Scientist: This site mixes charges with greasy surface: one helix presents acidic side chains beside an arginine and a methionine, and nearby strands add hydrophobic groups and another acid. How does an antibody Fv satisfy them all? The target is the Rho-binding antiterminator from Lishizhenia.

Target sequence: MKNVSCEMYDVYERLAMHKTPLRMYLKAAAGERVIEGVLVNFRVLEGVEHGYLENGEHFPLIDILRYEELKAE

Starting Fv: VH: QVQLQQSDAELVKPGASVKISCKASGYDFSVYEMHWAKQKPEQGLEWIGYIRPSLGSTKYNEKFKGKATLTADKSSSTAYMQLNSLTSEDSAVYFCKRFLKGHWGQGTTLTVSS VL: DIQMTQSPASLSVSVGETVTITCRASENINDDLAWYQQKQGKSPQLLVYAADNLADGVPSRFSGSGSGTQYSLKINSLQSEDFGSYYCQHFRYGPYTFGGGTRLEIK

This is the structural model for those sequences.
């Protein structure tokens, strides 16, 4: 499956609008990798929906296995 | 600059169908949901449903299932709403809008007249 | 379905006064709420997103507040161009319902 469900996409877009800091656990060749940051934009690249972080890092939304909201100060 | 340009006003007879268009520019049309809303004269707004162009997937307000059909053409960045079996209750202004962003089309007035 | 109860339905006020419009959600919507202004014959325009964030270009006399089930739009020092209708909309779960609207008339 290349892209997340509509429900999950709506969750990510709401998190981006709220500028919620996240800890995201991403699928990787050797298990999981962890990325922290705020989703700021989304784009379709070669038919795959990507989330973008503020620093320009991006990844397929489907690769997010789970996430945690980090407490804001 | 984001713009949502809707098709012109329609005057139609009861029982007909109409297809309203919403052409988007200034953003990645494929990834963002396009929502539709109905506003009858002197009344509030009703949410109709949305389409996510990347998948062609849709969700509808139960009230509008069977009445409205949402489609999108990614190559032209245009969303469409078809309204079937029109009655006077369907006379309204219809808007396209983005999900969480503040961009609305200018509205398309539909008049169903016997 | 989440019901949005908006009040007041209409309000007649003078330029320079402060106005507060409220929306109550039938369940927690976790700040997933926007406020729109609609002038006669025009499409709605976004004022506030995510409960308390002003949209670009919106005057600072507008502010949003609230949490959980209770949200407010405040207009300080009302201007003549602020008359029109105001709507809230939630974004928690579909259907993404609107409040019933508030018609703001300037005396």

Colleague: The structures and binding outcomes here are computed, so they are plausible estimates rather than measurements. H: and L: mark the binder's heavy and light chains, and target residues have no prefix. Numbering runs sequentially along each chain.

Scientist: H:R52 in CDR-H2 forms a salt bridge with E49, hydrogen-bonds to the V4 and S5 backbone, and rests against C6 and Y9. What happens to predicted binding with H:R52Q?

Colleague: It likely goes down, and the variant cannot be placed reliably. Shorter, neutral glutamine probably cannot replace arginine's combination of reach and charge.

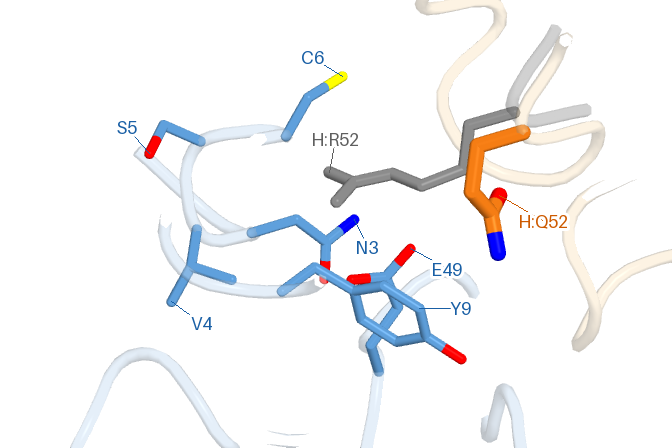
H:R52Q overlaid on the earlier pose near V4, S5, C6, Y9 and E49, with the old side chain gray, the new one orange and target residues blue. Each close-up shows one of several predicted models, with close polar atoms joined by dashes; the discussion ignores those that don't recur across predictions.

Scientist: L:R92 in CDR-L3 hydrogen-bonds to R14 through its backbone, bringing two positive charges close. How does L:R92Y alter recognition?

Colleague: Predicted recognition worsens. No dependable structure emerges to explain why removing the apparent repulsion fails to help.

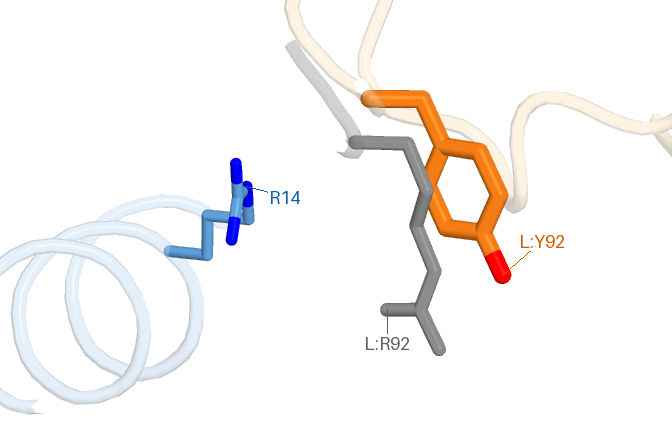
L:R92Y beside target R14.

Scientist: In CDR-H1, H:V31 nestles among Y9, F42, R43, V44 and E49, while H:Y32 contacts E13 and F42 and hydrogen-bonds to N41. What is the net effect of H:V31Y+H:Y32I?

Colleague: A predicted loss, with the binding geometry uncertain. Tyrosine may be too bulky for valine's niche, but this trial cannot separate the swaps.

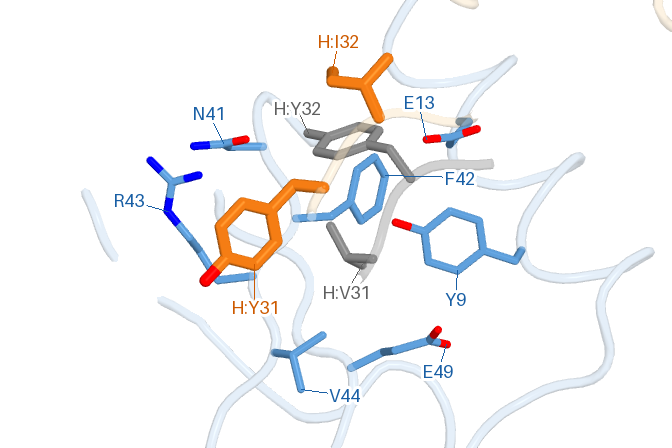
H:V31Y+H:Y32I near Y9, E13, F42 and V44.

Scientist: H:F99 in CDR-H3 lies against D10 and E13. Tell me if H:F99R is predicted to compromise binding.

Colleague: No, predicted binding is about the same, and the baseline stays. Arginine forms a salt bridge with D10 and still touches E13, but approaches positive R14. That repulsion, with packing lost elsewhere against C6, Y9 and E13, may cancel the benefit.

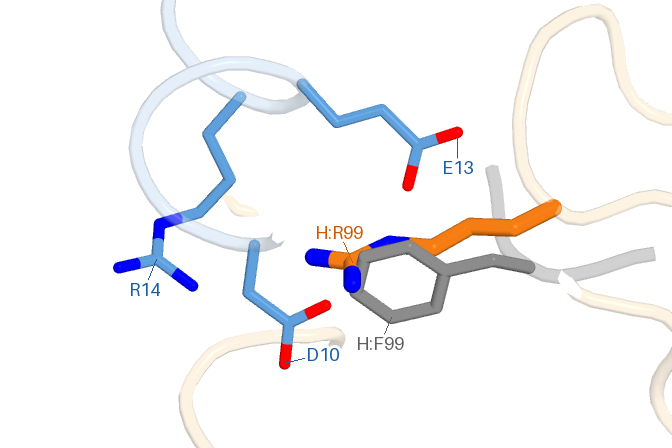
H:F99R with D10, E13 and R14.

Scientist: How does H:Y32S, removing the ring that meets E13, N41 and F42, alter the interaction?

Colleague: The modelled interaction is greatly enhanced, and this becomes the baseline. Serine only grazes Y9, so its contacts don't explain the gain. Perhaps the ring crowds the interface.

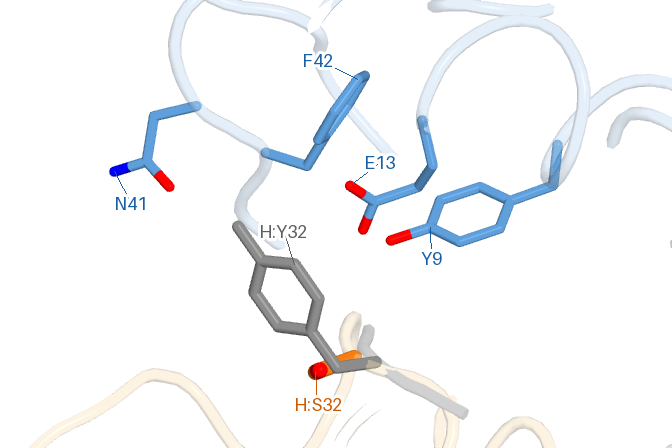
H:Y32S with Y9, E13, N41 and F42.

Scientist: H:F99 meets D10 and E13, and the backbone of L:F91 in CDR-L3 hydrogen-bonds to R14. Would H:F99Y+L:F91T be expected to raise or lower binding?

Colleague: Lower it sharply, most likely. Tyrosine keeps the packing and adds a hydrogen bond to R14, while threonine hardly reaches R14. Losing the backbone bond may matter, though either swap could be responsible.

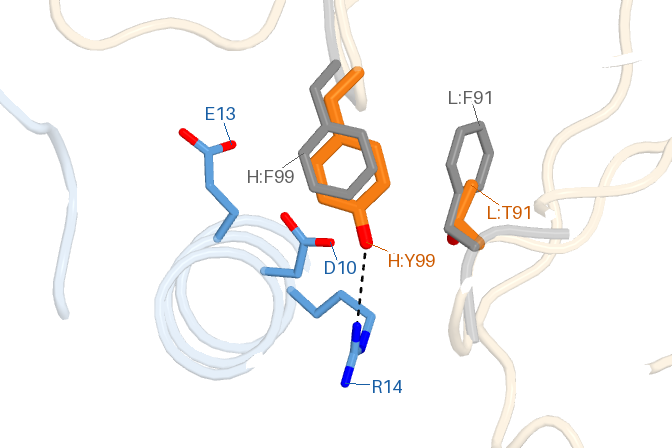
H:F99Y+L:F91T with D10, E13 and R14.

Scientist: H:Y50 in CDR-H2 leans on C6 and hydrogen-bonds to D10. What happens to modelled binding with H:Y50S?

Colleague: It likely drops. Serine makes no lasting contact, and a new salt bridge from H:K59 to D10 apparently cannot compensate for the missing ring and hydrogen bond.

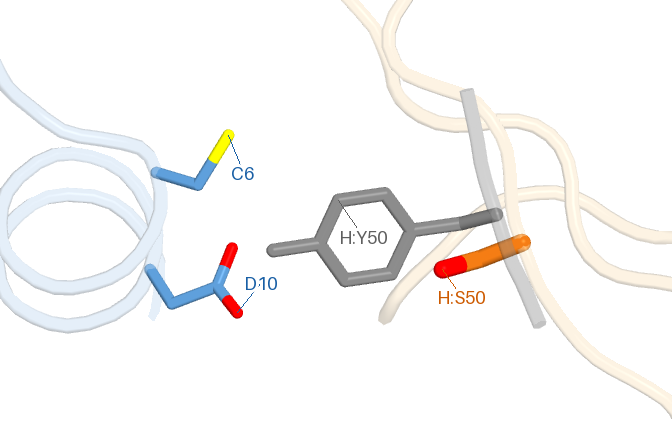
H:Y50S with C6 and D10.

Scientist: H:S54 in CDR-H2 hydrogen-bonds to E49, and H:L100 in CDR-H3 sits against E13, R14 and M17. How does H:S54R+H:L100F change recognition?

Colleague: It is predicted to worsen greatly. Both swaps add bulk, but without a trustworthy pose or separate trials, neither can be blamed.

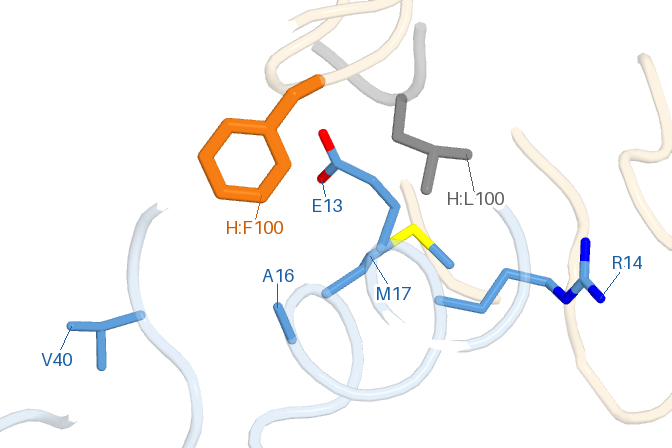
H:L100F overlaid on the earlier pose, near E13, R14 and M17.

Scientist: What is the net effect of H:F99I, replacing the ring against D10 and E13?

Colleague: A large predicted loss in binding, with no settled placement. Isoleucine's branching near the backbone might fit this loop poorly.

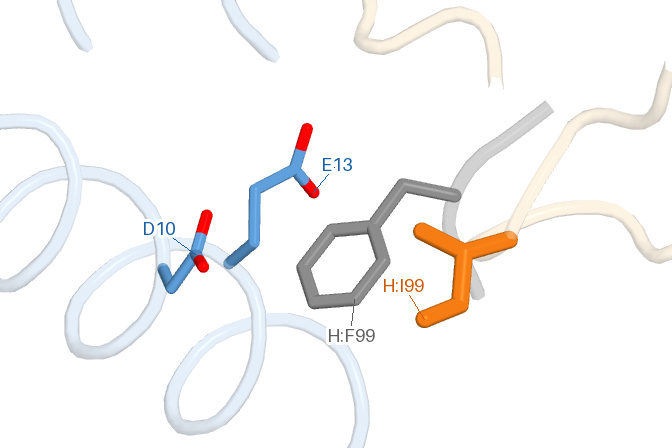
H:F99I overlaid on the earlier pose, beside D10 and E13.

Scientist: Is L:R92Q, at the position whose backbone bonds to R14, expected to compromise binding?

Colleague: Yes, severely in the prediction, and the arrangement becomes uncertain. With tyrosine also losing, arginine seems to contribute something its contacts don't reveal.

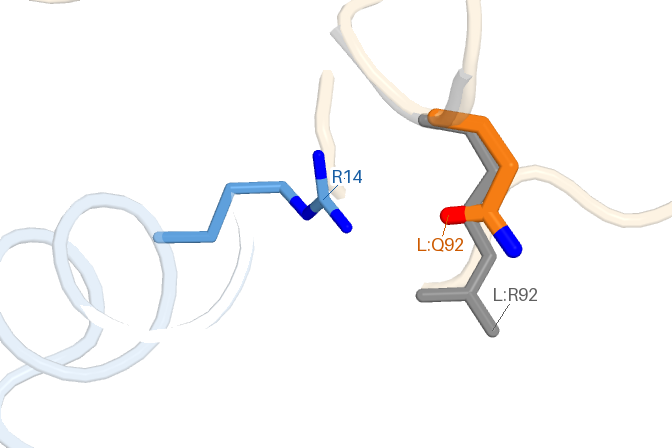
L:R92Q beside target R14.

Scientist: How does H:F99Y alone, adding a hydroxyl to the ring by D10 and E13, alter the interaction?

Colleague: The computed interaction is greatly diminished, and no reliable complex shows why. The earlier loss alongside L:F91T therefore need not come from the threonine.

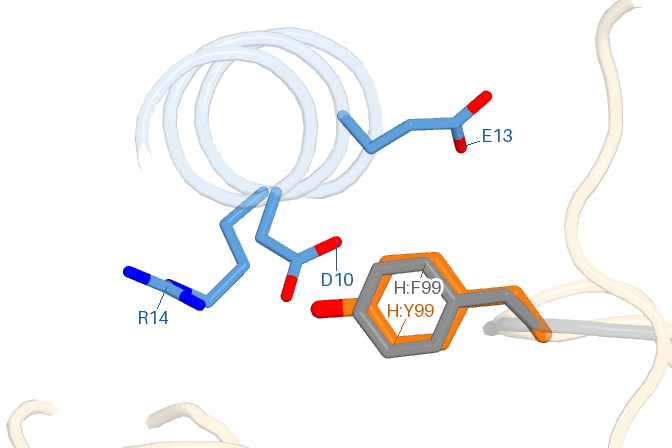
H:F99Y with D10, E13 and R14.

Scientist: H:L100 touches E13, R14 and M17, while L:G94 in CDR-L3 has no consistent partner. Would H:L100F+L:G94R be expected to raise or lower binding?

Colleague: Raise it, most likely, and both swaps join the baseline. Phenylalanine rests against E13 and M17, and arginine forms salt bridges with E7 and D10. Matching that acidic patch is a plausible reason, although neither swap is isolated.

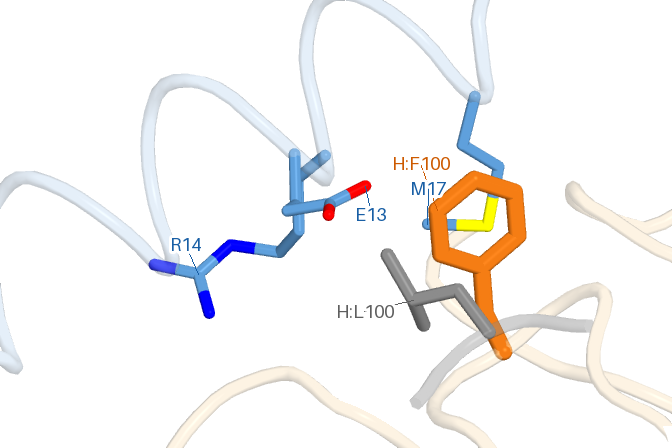
H:L100F with E13, R14 and M17.

Scientist: L:Y93 in CDR-L3 makes no persistent target contact. What happens to computed binding with L:Y93L?

Colleague: It likely stays put, so the baseline keeps tyrosine. Leucine doesn't engage the target either, which probably explains the indifference.

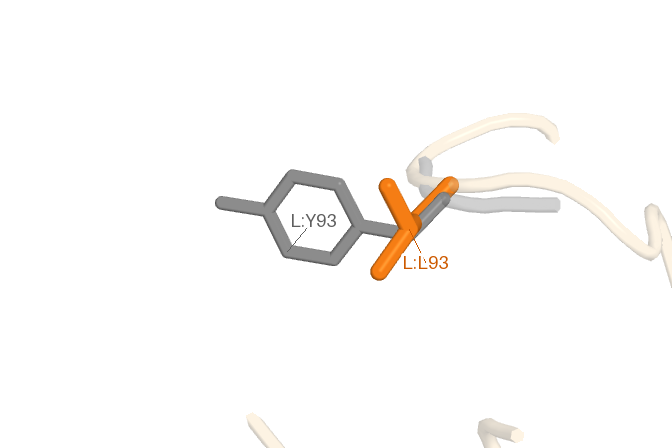
L:Y93L, with no target residue close enough to draw.

Scientist: H:S54 bonds to E49, and L:N30 in CDR-L1 brushes H18. How does H:S54R+L:N30D affect recognition?

Colleague: Predicted recognition worsens sharply, leaving no convincing pose. Two losing pairs now share H:S54R, which makes it a suspect without proving the case.

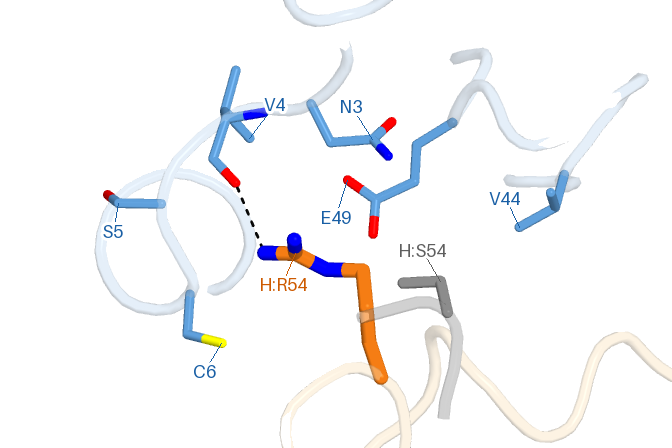
H:S54R near N3, C6, V44 and E49.

Scientist: What is the net effect of H:F99W, enlarging the ring against D10 and E13?

Colleague: Essentially none is predicted, and the baseline stands. Tryptophan keeps the E13 contact but loses D10, so its extra surface seems to buy nothing.

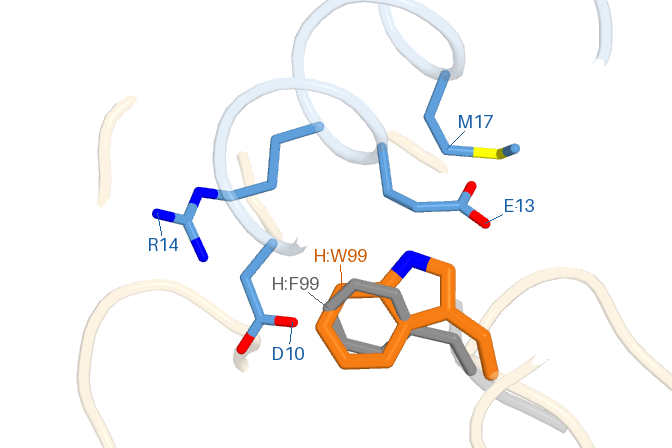
H:F99W with D10, E13, R14 and M17.

Scientist: Tell me if H:F99N, putting a small amide where the ring meets D10 and E13, is expected to compromise binding.

Colleague: It isn't; it strengthens predicted binding and becomes the baseline. Asparagine only skims E13, while H:F100 gains packing against D10 and R14, and L:D32 loses its salt bridge to R14. The smaller residue may let the neighbouring ring settle onto the helix.

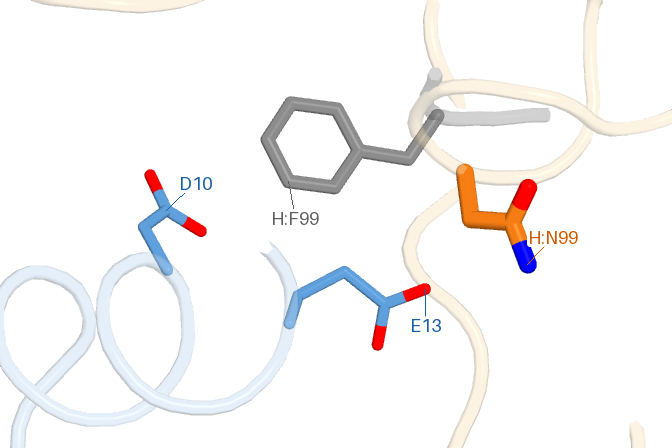
H:F99N with D10 and E13.

Scientist: H:N99 lightly touches E13, as L:N53 in CDR-L2 does K19. How does H:N99W+L:N53V alter the interaction?

Colleague: The modelled interaction is much diminished. Tryptophan meets E13 and M17, and valine still only grazes K19. L:D32 regains its salt bridge, but H:F100 loses D10, H:D28 loses R43, and H:R52 loses its bond to S5. Tryptophan probably undoes asparagine's benefit, though valine's share is unknown.

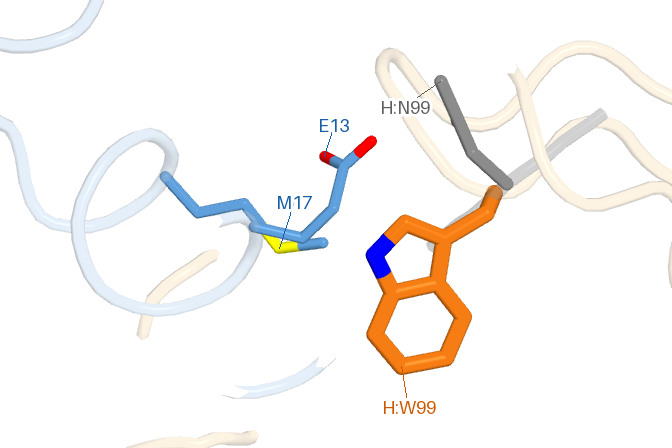
H:N99W with E13 and M17.

Scientist: On this baseline, H:S54 still bonds to E49 and L:N30 still brushes H18. Would H:S54R+L:N30D be predicted to raise or lower binding here?

Colleague: Lower it greatly, most likely. Arginine touches N3 and forms a salt bridge with E49, while aspartate stays at the fringe of H18. Elsewhere, H:N99 bonds to E13 and H:F100 reaches A16, but some packing against C6, Y9 and V44 disappears, and H:E33 nears negative E13. The new salt bridge may come at the cost of the wider fit.

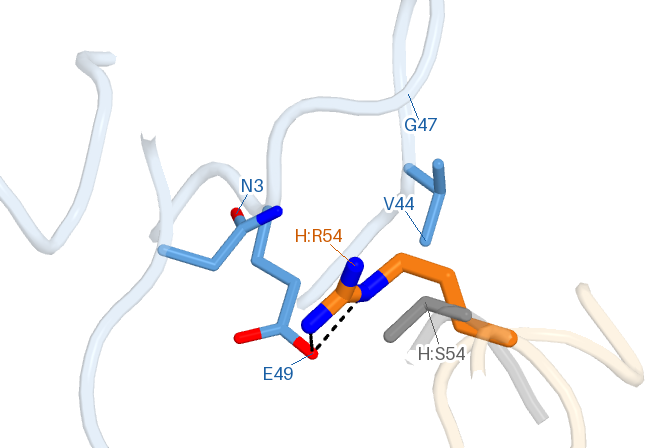
H:S54R with N3, V44, G47 and E49.

Scientist: Which design comes out best overall?

Colleague: The one carrying H:Y32S+H:F99N+H:L100F+L:G94R. It is predicted to bind far better than the start, with a confidently modelled interface.

Its sequence: VH: QVQLQQSDAELVKPGASVKISCKASGYDFSVSEMHWAKQKPEQGLEWIGYIRPSLGSTKYNEKFKGKATLTADKSSSTAYMQLNSLTSEDSAVYFCKRNFKGHWGQGTTLTVSS VL: DIQMTQSPASLSVSVGETVTITCRASENINDDLAWYQQKQGKSPQLLVYAADNLADGVPSRFSGSGSGTQYSLKINSLQSEDFGSYYCQHFRYRPYTFGGGTRLEIK

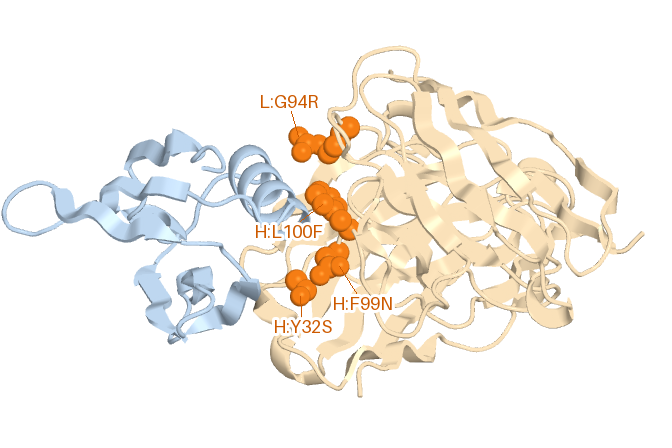
The whole final complex, target pale blue and binder pale orange, with side chains changed from the start as orange spheres.

Scientist: So what does this target want from a binder?

Colleague: The predictions favor compact, hydrophobic H:V31 between Y9 and the strands, and long, positive H:R52 reaching E49 and the target backbone. Along the helix, they favor aromatic H:Y50 at C6 and D10 and, as a pair, aromatic H:F100 against E13 and M17 with positive L:R94 at E7 and D10. Light-chain backbone bonds hold R14, and L:R92 is best kept despite its charge.

Small polar residues are preferred at H:32 and, beside H:F100, at H:99. The predictions argue against isoleucine or tyrosine at H:99, at least beside H:L100, and more tentatively against arginine at H:54, which appears only in pairs. An added contact seems to help only when the surrounding interface still fits.